The target is GTP 3',8-cyclase from Bacillota.

Target sequence: MQDQYGRTIDYLRISVTDFCNLRCHYCMPAEGVLPVHHDDKLTLEELYHITHLFVENGITKVRITGGEPLIRKGIEYFIASLGLLHKIKDLTMTTNALLLTLEKAQRLKAGGLTRVNISLDSLDQDSYRRITRGGDFAAALDGLRNALQVGFKVKINVVLLKDINDREIVDFVELTKKYPIDVRFIEVMPIGPTAHFSKKHYMSAREVLEKVALTPLETQEKSSPARLYTAENAIGRVGLIRPLSCRFCHECNRLRLTSDGQLKPCLLSDLSIDLKTPLRNGEDLQPYLDRTLSLKPEKHHVEEGNSTSLPMHRIGG

Starting minibinder sequence: MDDDFSLETLKKRLRYFVERNEDFKPEHLERFIELLESGVFSEEELRDGYRFYKRLYEEYERRR

The predicted pose of the binder on its target:
């Protein structure tokens, strides 16, 4: 489908839950987040129905996220049902991998999941526990191993945190030389209730280039938020993601769906279209999709004072 | 509510759903059925699948 600027919109990111089994400093307060009322949360069957409509309208790439998608009961069957849709060419998940047992990885792979992005902000147990407020580092590593064992394409997402994990940049890049793993370094975003922490620990992703010798890839995907590089003798690639940069917005191909049915045309805007109410009323959703496309901005306006009020866990990664 | 649950009724519901929808990949269905048969899922996990496909089919029929 196309938006008002002639961009092809073919990528849907779905948050299946607001809940997480971690309390990462850059994502949510230590006490957690306010739960979405039970009636406000879409069922997986409702999420499937909406997603199928988007596939009928030209969505070919689907990413499952949330808070932590693996805590959502029935997630394997939701993913398997999406994996049956022949028009979906890429079915991916962003996860912290703490619940990614070998059996779960096998079920997700058989269901049609092909790629996982694993959030792993440190290769040091003490730093990992500090960032995640008590996360189980051994479980995260086991999840990473299980993802590789079942044959997922694996990307590690690293949120850059000055004075916390910036000393590990070389260690993460070295993973791309040893394993068929991509690494994505992501600038932390100062949004929501964690903005103070994020501003304090901000560093530019370009500082990675100052710490390690990387060669830019000649071919870059126009719609991708990542600038891609390779280290000498690497099997995998290194990506730098600057979410507040406008350099990729004019080629943006994405829509986002929250767990309570809010369709967002832009990650960094408060603009959203409610799909839940019309879905539950038995209304045709096509006019709501068309309205969302007409409202999708050419670029985000965060530096002009426009920003989303939604916490990171509501909008997914 | 799940009184007719079995692995065979789960597979039957999944095949029936796929056969009535031209958007689906037949080869992917067969691979997933092989996994359901393999013992990787616990009985409660198979019941979760049965409930999901039952409700999913009901949503499709109500939508029509």
């Amino acid at each position: 489908m196309q938006d008002q600027y002639g961009r092809t919109i073919d990528y849907l990111r779905i948050s299946v839950t607001d809940f997480c089994n971690l309390r990462c400093h850059y994502c949510m307060p230590a006490e957690g987040v306010l739960p979405v009322h039970h009636d406000d949360k879409l069922t997986l069957e409702e999420l499937y129905h909406i997603t199928h409509l988007f596939v009928e309208n030209g969505i070919t790439k689907v990413r499952i996220t949330g808070g932590e998608p693996l805590i959502r009961k029935g997630i394997e069957y939701f993913i398997a049902s999406l994996g049956l849709l022949h028009k979906i060419k890429d079915l991916t998940m962003t996860t912290n991998a703490l619940l990614l047992t070998l059996e779960k990885a096998q079920r997700l792979k058989a269901g049609g999941l092909t790629r996982v992005n694993i959030s792993l902000d440190s290769l040091d147990q003490d730093s990992y526990r500090r960032i995640t407020r008590g996360g189980d580092f051994a479980a995260a590593l086991d999840g990473l191993r299980n993802a590789l064992q079942v044959g997922f394409k694996v990307k590690i997402n690293v949120v850059l945190l000055k004075d916390i994990n910036d000393r590990e940049i070389v260690d993460f890049v070295e993973l791309t030389k040893k394993y068929p793993i991509d690494v994505r370094f992501i600038e932390v975003m100062p949004i929501g209730p964690t903005a103070h922490f994020s501003k304090k620990h901000y560093m530019s992703a370009r500082e990675v280039l100052e710490k390690v010798a990387l060669t830019p890839l000649e071919t870059q995907e126009k719609s991708s938020p990542a600038r891609l590089y390779t280290a000498e003798n690497a099997i995998g690639r290194v990506g730098l993601i600057r979410p507040l940069s406008c350099r990729f917005c004019h080629e943006c191909n994405r829509l986002r769906l929250t767990s309570d049915g809010q369709l967002k045309p832009c990650l960094l805007s408060d603009l959203s279209i409610d799909l839940k109410t019309p879905l539950r009323n038995g209304e045709d959703l096509q006019p709501y999709l068309d309205r969302t496309l007409s409202l999708k901005p050419e670029k985000h306006h965060v530096e002009e004072g426009n920003s989303t009020s939604l916490p990171m866990h509501r909008i997914g990664g | 509510m799940d009184d007719d649950f079995s692995l065979e009724t789960l597979k039957k519901r999944l095949r029936y759903f796929v056969e009535r929808n031209e958007d689906f990949k037949p080869e992917h269905l067969e691979r997933f059925i092989e996994l359901l048969e393999s013992g990787v899922f616990s009985e409660e996990e198979l019941r979760d699948g049965y409930r999901f496909y039952k409700r999913l089919y009901e949503e499709y029929e109500r939508r029509r």

All structures and binding effects described here are predicted by computation, not measured in a laboratory.

## Step 1: Positions 24, 53 and 55

The binder substitutions F24->W, Y53->E and R55->H are together predicted to be severely damaging. In the starting design, loop residue F24 rests on target L84 and L85. On helix 3, Y53 lies against target Y77 and hydrogen-bonds to S81, while R55 forms a salt bridge with target E45. The variant cannot be placed reliably on the target, so its contacts are unknown. The starting design remains the running best.

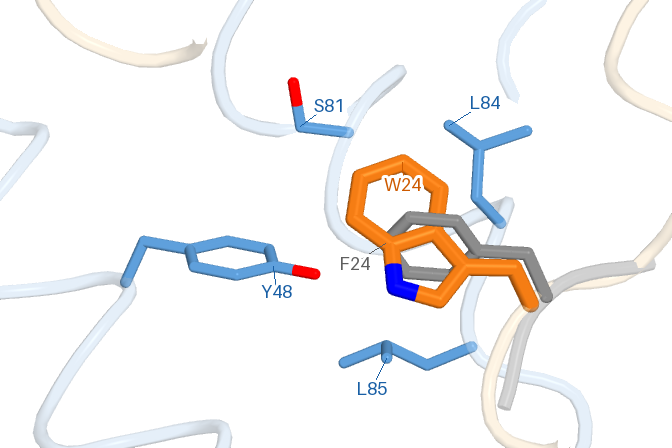
F24->W near target Y48, S81, L84 and L85, with the old side chain gray, the new one orange and target residues blue. The close-ups each come from a single predicted structure, whose polar contacts are dashed; some don't hold up in repeat predictions, and the text doesn't count them.

## Step 2: Positions 29, 40 and 52

Combining L29->K, V40->L and F52->Y is predicted to be highly advantageous. Y52 keeps the ring's contacts with target L44, E45, Y77, F78 and S81, and adds a hydrogen bond to S81. The longer L40 retains target R107 and reaches Q106, while position 29 only grazes target L84 either way. The hydroxyl and the extra packing are plausible causes, though neither is isolated. All three substitutions enter the running best.

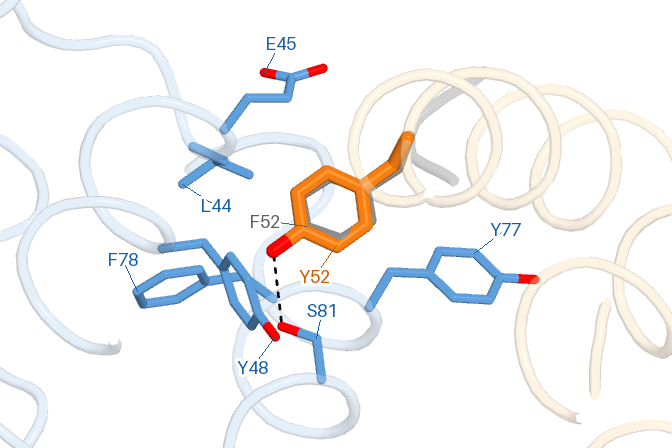
F52->Y among target L44, E45, Y77, F78 and S81.

## Step 3: Positions 31, 40 and 44

R31->F, L40->V and E44->S are predicted to be very damaging as a group, and leave no dependable binding arrangement. Phenylalanine cannot reproduce R31's hydrogen bonds to the backbone of target G83 and A110, and valine probably gives up target Q106. E44 only brushes target K73, making it a less obvious suspect.

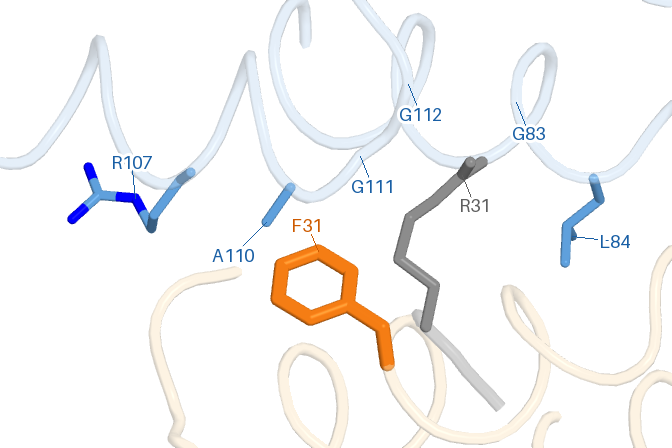
R31->F near target G83, L84, R107 and A110.

## Step 4: Position 25

K25->G is predicted to be advantageous and joins the running best. The lysine's contact with target H86 disappears, but the main-chain hydrogen bond with target L84 survives. Binder H28 now leans on H86, while losing hydrogen bonds to the target backbone. These exchanges do not clearly explain the gain; glycine's backbone freedom may let the loop settle with less strain.

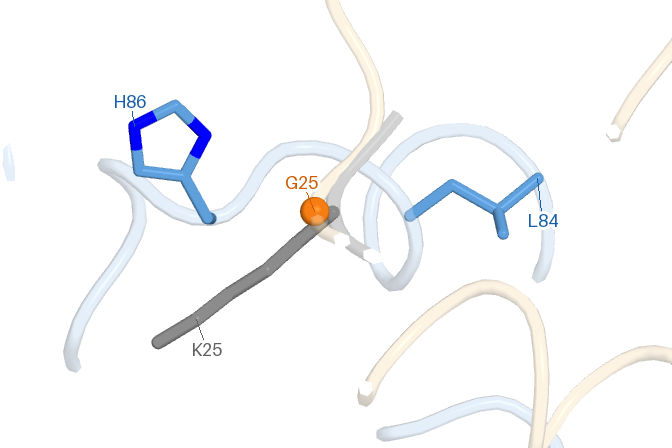
K25->G beside target L84 and H86.

## Step 5: Positions 25, 28 and 53

The set G25->K, H28->D and Y53->F is predicted to be damaging. K25 touches target H86 but lacks the main-chain bond to L84, and D28 keeps target L84 while losing H86. F53 gives up hydrogen bonds to the backbone of target Y77 and S81 and gains contact with L84. Undoing the previous step probably contributes, but the effects cannot be separated here.

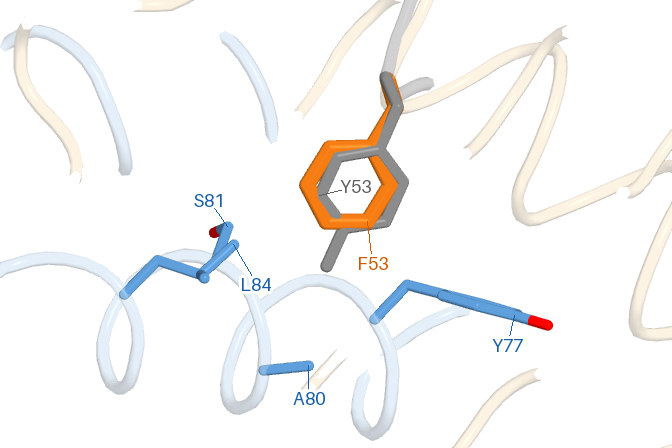
Y53->F near target Y77, A80, S81 and L84.

## Step 6: Positions 41, 55 and 63

Together, F41->D, R55->K and R63->L are predicted to be tolerated, and the running best is unchanged. D41 replaces packing against target R107 with a salt bridge and also hydrogen-bonds to target Y77. K55 preserves the charge pair with target E45, whereas L63 loses the hydrogen bond to target H49. Gains and losses may cancel.

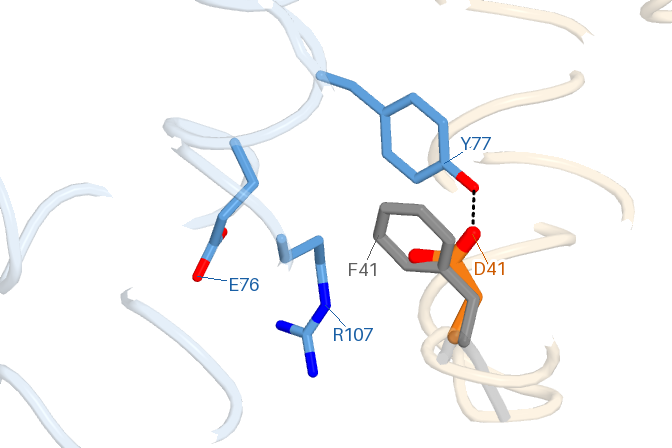
F41->D beside target E76, Y77 and R107.

## Step 7: Positions 23, 40 and 49

A strongly damaging effect is predicted for D23->Y, L40->V and G49->I, with no reliable placement of the binder. Tyrosine may disrupt D23's hydrogen bond to target H52, and valine again shortens the side chain facing target Q106. G49 sits just within reach of target Y77, where branched isoleucine could cause crowding.

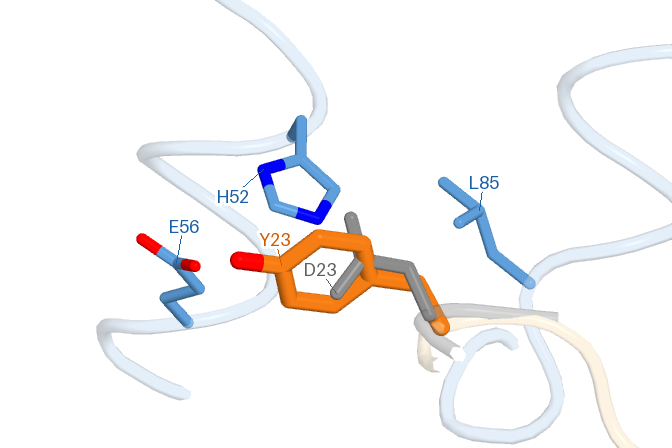
D23->Y near target H52, E56 and L85.

## Step 8: Positions 24, 35 and 49

F24->W with L35->S and G49->D is predicted to be severely damaging. The new contacts cannot be resolved, so only the old ones offer clues. Tryptophan may be too large for the site on target L84 and L85, serine offers little nonpolar surface to target A110, and aspartate brings a charge close to target Y77.

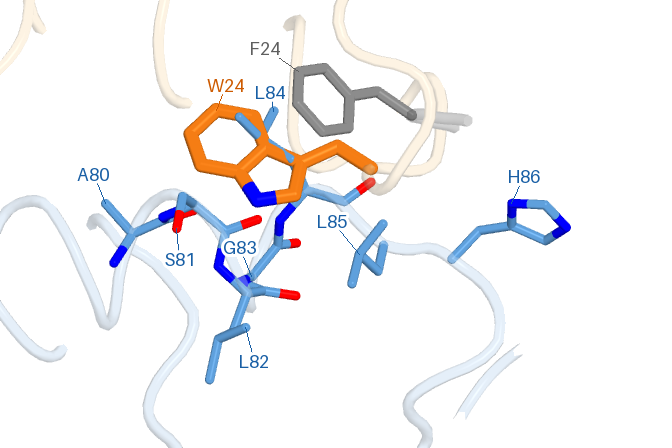
F24->W, overlaid on the earlier design's pose, near target S81, L84, L85 and H86.

## Step 9: Positions 21, 35 and 52

N21->I, L35->I and Y52->F are jointly predicted to be damaging. Position 21 has no lasting target contact in either form, and I35 still meets target A110. F52 keeps the ring's packing but loses the hydrogen bond to target S81. Read alongside step 2, this suggests that the hydroxyl matters, although both steps include other changes.

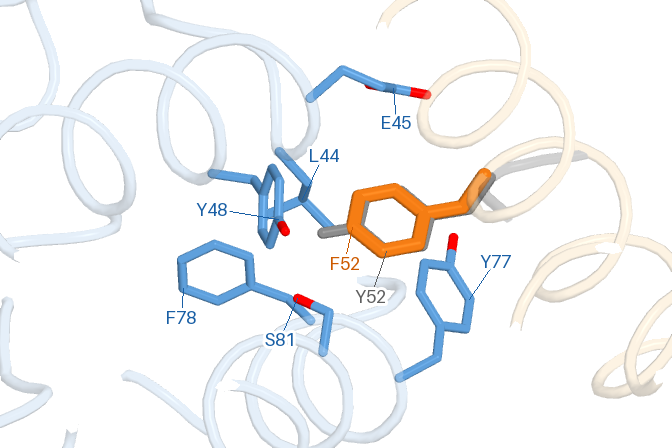
Y52->F among target L44, E45, Y77, F78 and S81.

## Step 10: Position 28

On its own, H28->Q is predicted to be advantageous, and it is carried into the running best. On helix 2, glutamine retains histidine's contacts with target L84 and H86 and adds G83. A flexible, neutral side chain may follow the end of this target helix more closely than a rigid ring does.

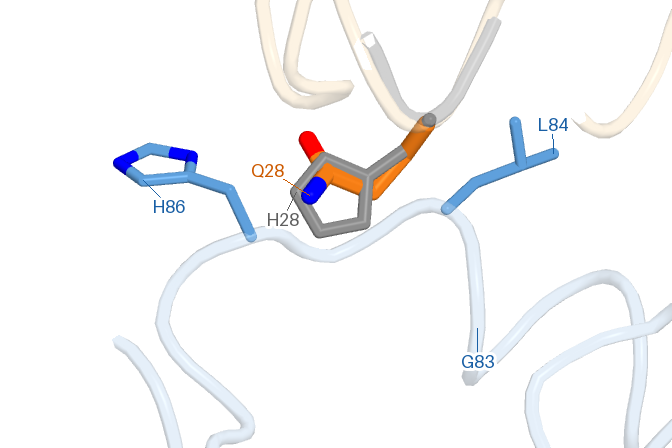
H28->Q beside target G83, L84 and H86.

## Step 11: Position 32

F32->L is predicted to be highly damaging. Both side chains touch target L84, so the local contact does not explain the drop. Elsewhere, some contacts form while others break, including binder D23's hydrogen bond to target H52 and binder L40's contact with target Q106. The aromatic ring may help set how the whole binder sits.

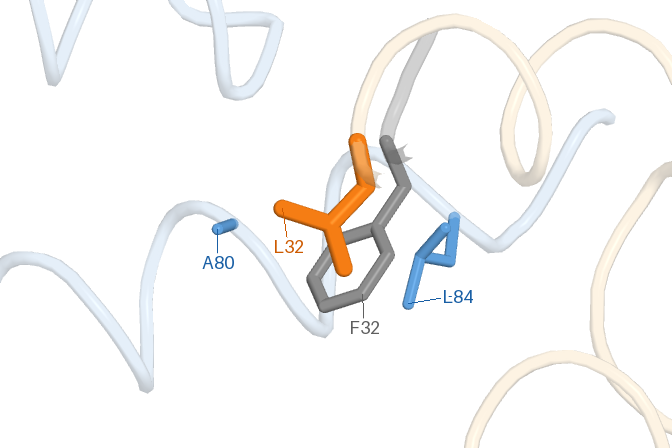
F32->L near target A80 and L84.

## Step 12: Positions 24, 49 and 55

Making F24->M, G49->L and R55->F at once is predicted to be very damaging, and no trustworthy complex emerges. The substitutions remove the ring lying on target Y48, L84 and L85, add bulk near target Y77, and take away the charge paired with target E45. Any of these could be responsible.

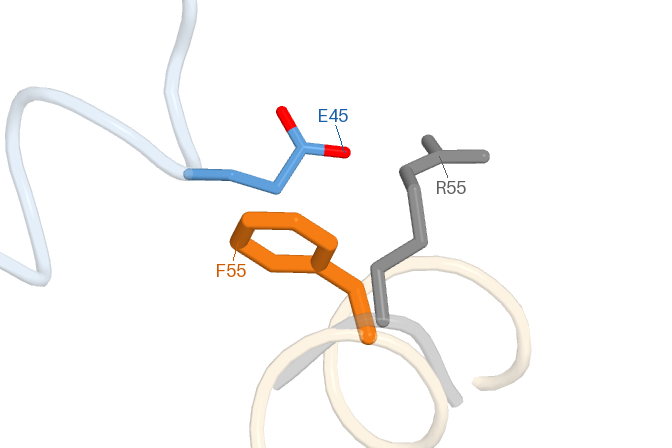
R55->F, overlaid on the earlier design's pose, beside target E45.

## Step 13: Position 53

Y53->F alone is predicted to be tolerated, though it is not kept. Hydrogen bonds to the backbone of target Y77 and S81 give way to broader packing across Y77, S81 and L84, which may compensate. This points toward positions 25 and 28 as the likelier source of the damage in step 5.

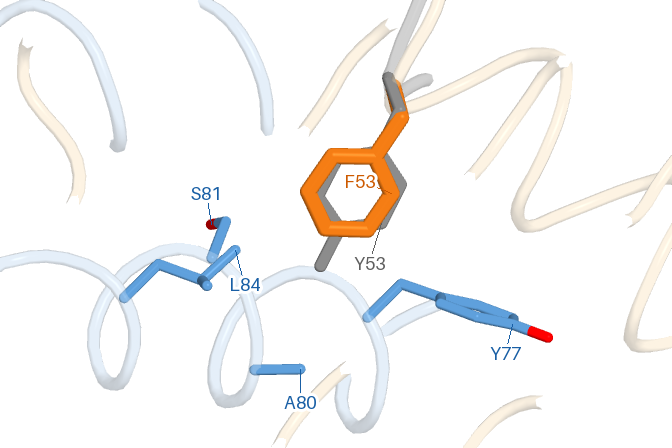
Y53->F among target Y77, A80, S81 and L84.

## Step 14: Position 48

D48->E is predicted to be neutral, so aspartate stays. Either acid forms a salt bridge with target K73 and lies against target Y77. The flexible lysine can presumably accommodate the extra length.

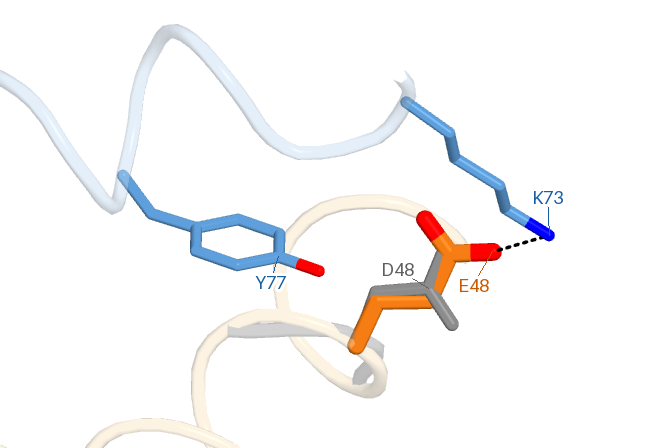
D48->E beside target K73 and Y77.

## Step 15: Positions 16, 21 and 35

The combination Y16->E, N21->M and L35->M is predicted to be tolerated, without displacing the running best. Position 16 makes no persistent target contact, and M21 only skims target Y48. M35 keeps target A110 and extends to A80, but the set shows no net benefit.

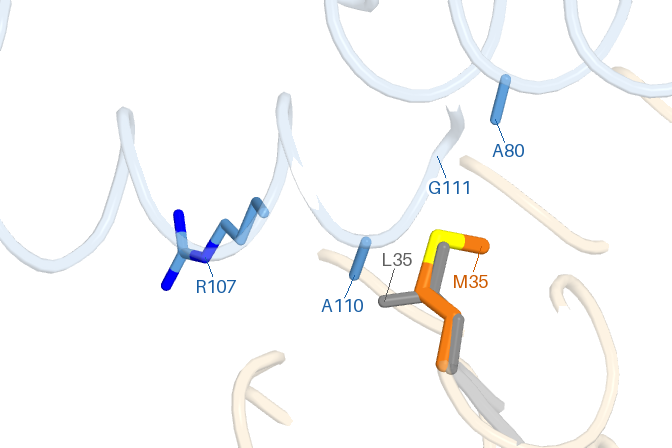
L35->M near target A80, R107, A110 and G111.

## Step 16: Positions 49, 52 and 53

G49->I, Y52->I and Y53->G are predicted to be severely damaging in combination. I49 now presses on target Y77, but I52 loses target L44, F78 and S81, and G53 no longer engages the target. Binder D48 also loses its salt bridge with target K73. Removing both rings probably hollows out the center of the interface, and glycine may destabilize helix 3.

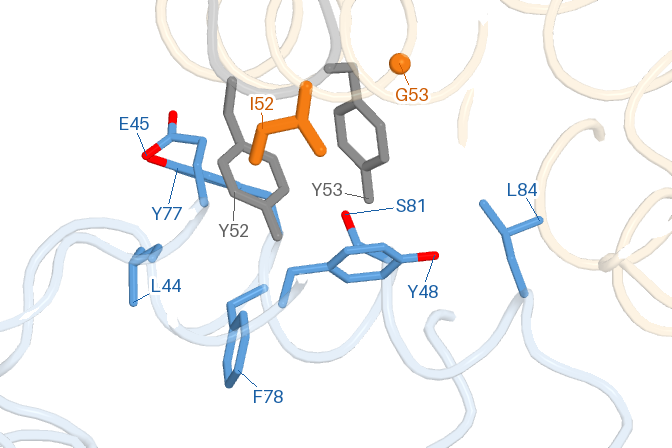
Y52->I and Y53->G among target L44, E45, Y77, F78, S81 and L84.

## Step 17: Position 33

I33->A is predicted to be tolerated and is not adopted. Neither side chain holds a target contact. Binder R31 gains a hydrogen bond to the backbone of target G111 while binder D48 loses its salt bridge with target K73, with little overall effect.

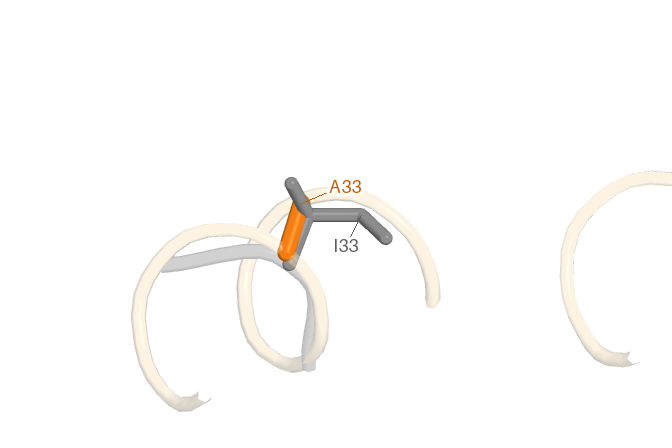
I33->A, with no target residue close enough to be drawn.

## The resulting design

The overall best is the design from step 10. It carries K25->G, H28->Q, L29->K, V40->L and F52->Y, and is predicted to be far better than the start.

Final sequence: MDDDFSLETLKKRLRYFVERNEDFGPEQKERFIELLESGLFSEEELRDGYRYYKRLYEEYERRR

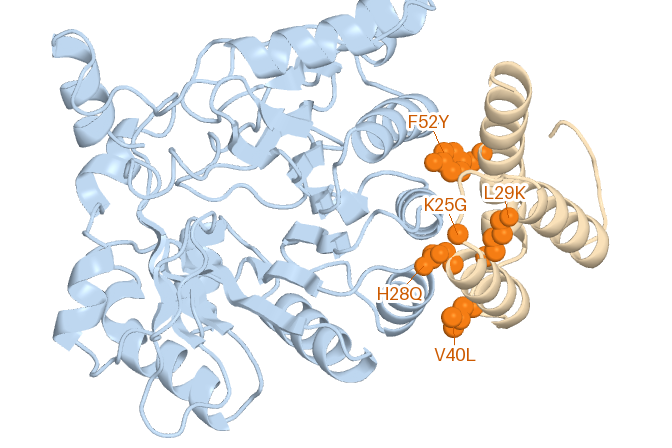
The final complex, with the target pale blue, the binder pale orange and side chains that differ from the start as orange spheres.

## What the predictions favor

The predictions favor aromatic anchors on the target's nonpolar surfaces. Binder position 52 does best as tyrosine, covering target L44, Y77 and F78 and hydrogen-bonding to S81, while position 53 accepts tyrosine or phenylalanine. Around target L84, the favored binder residues are F24, G25, Q28 and F32. Leucine at position 40 extends the interface to target Q106.

Polar partners surround this core. Binder D23 bonds to target H52, R31 to the target backbone, and binder E45 to target R107. An acid at position 48 suits target K73, and a base at 55 suits target E45; both tolerate swaps that preserve the charge.

The clearest change to avoid is F32->L. The predictions also disfavor variants that strip the rings from positions 52 and 53, replace F24, shorten L40 or enlarge G49, although each of those changes appears only alongside others.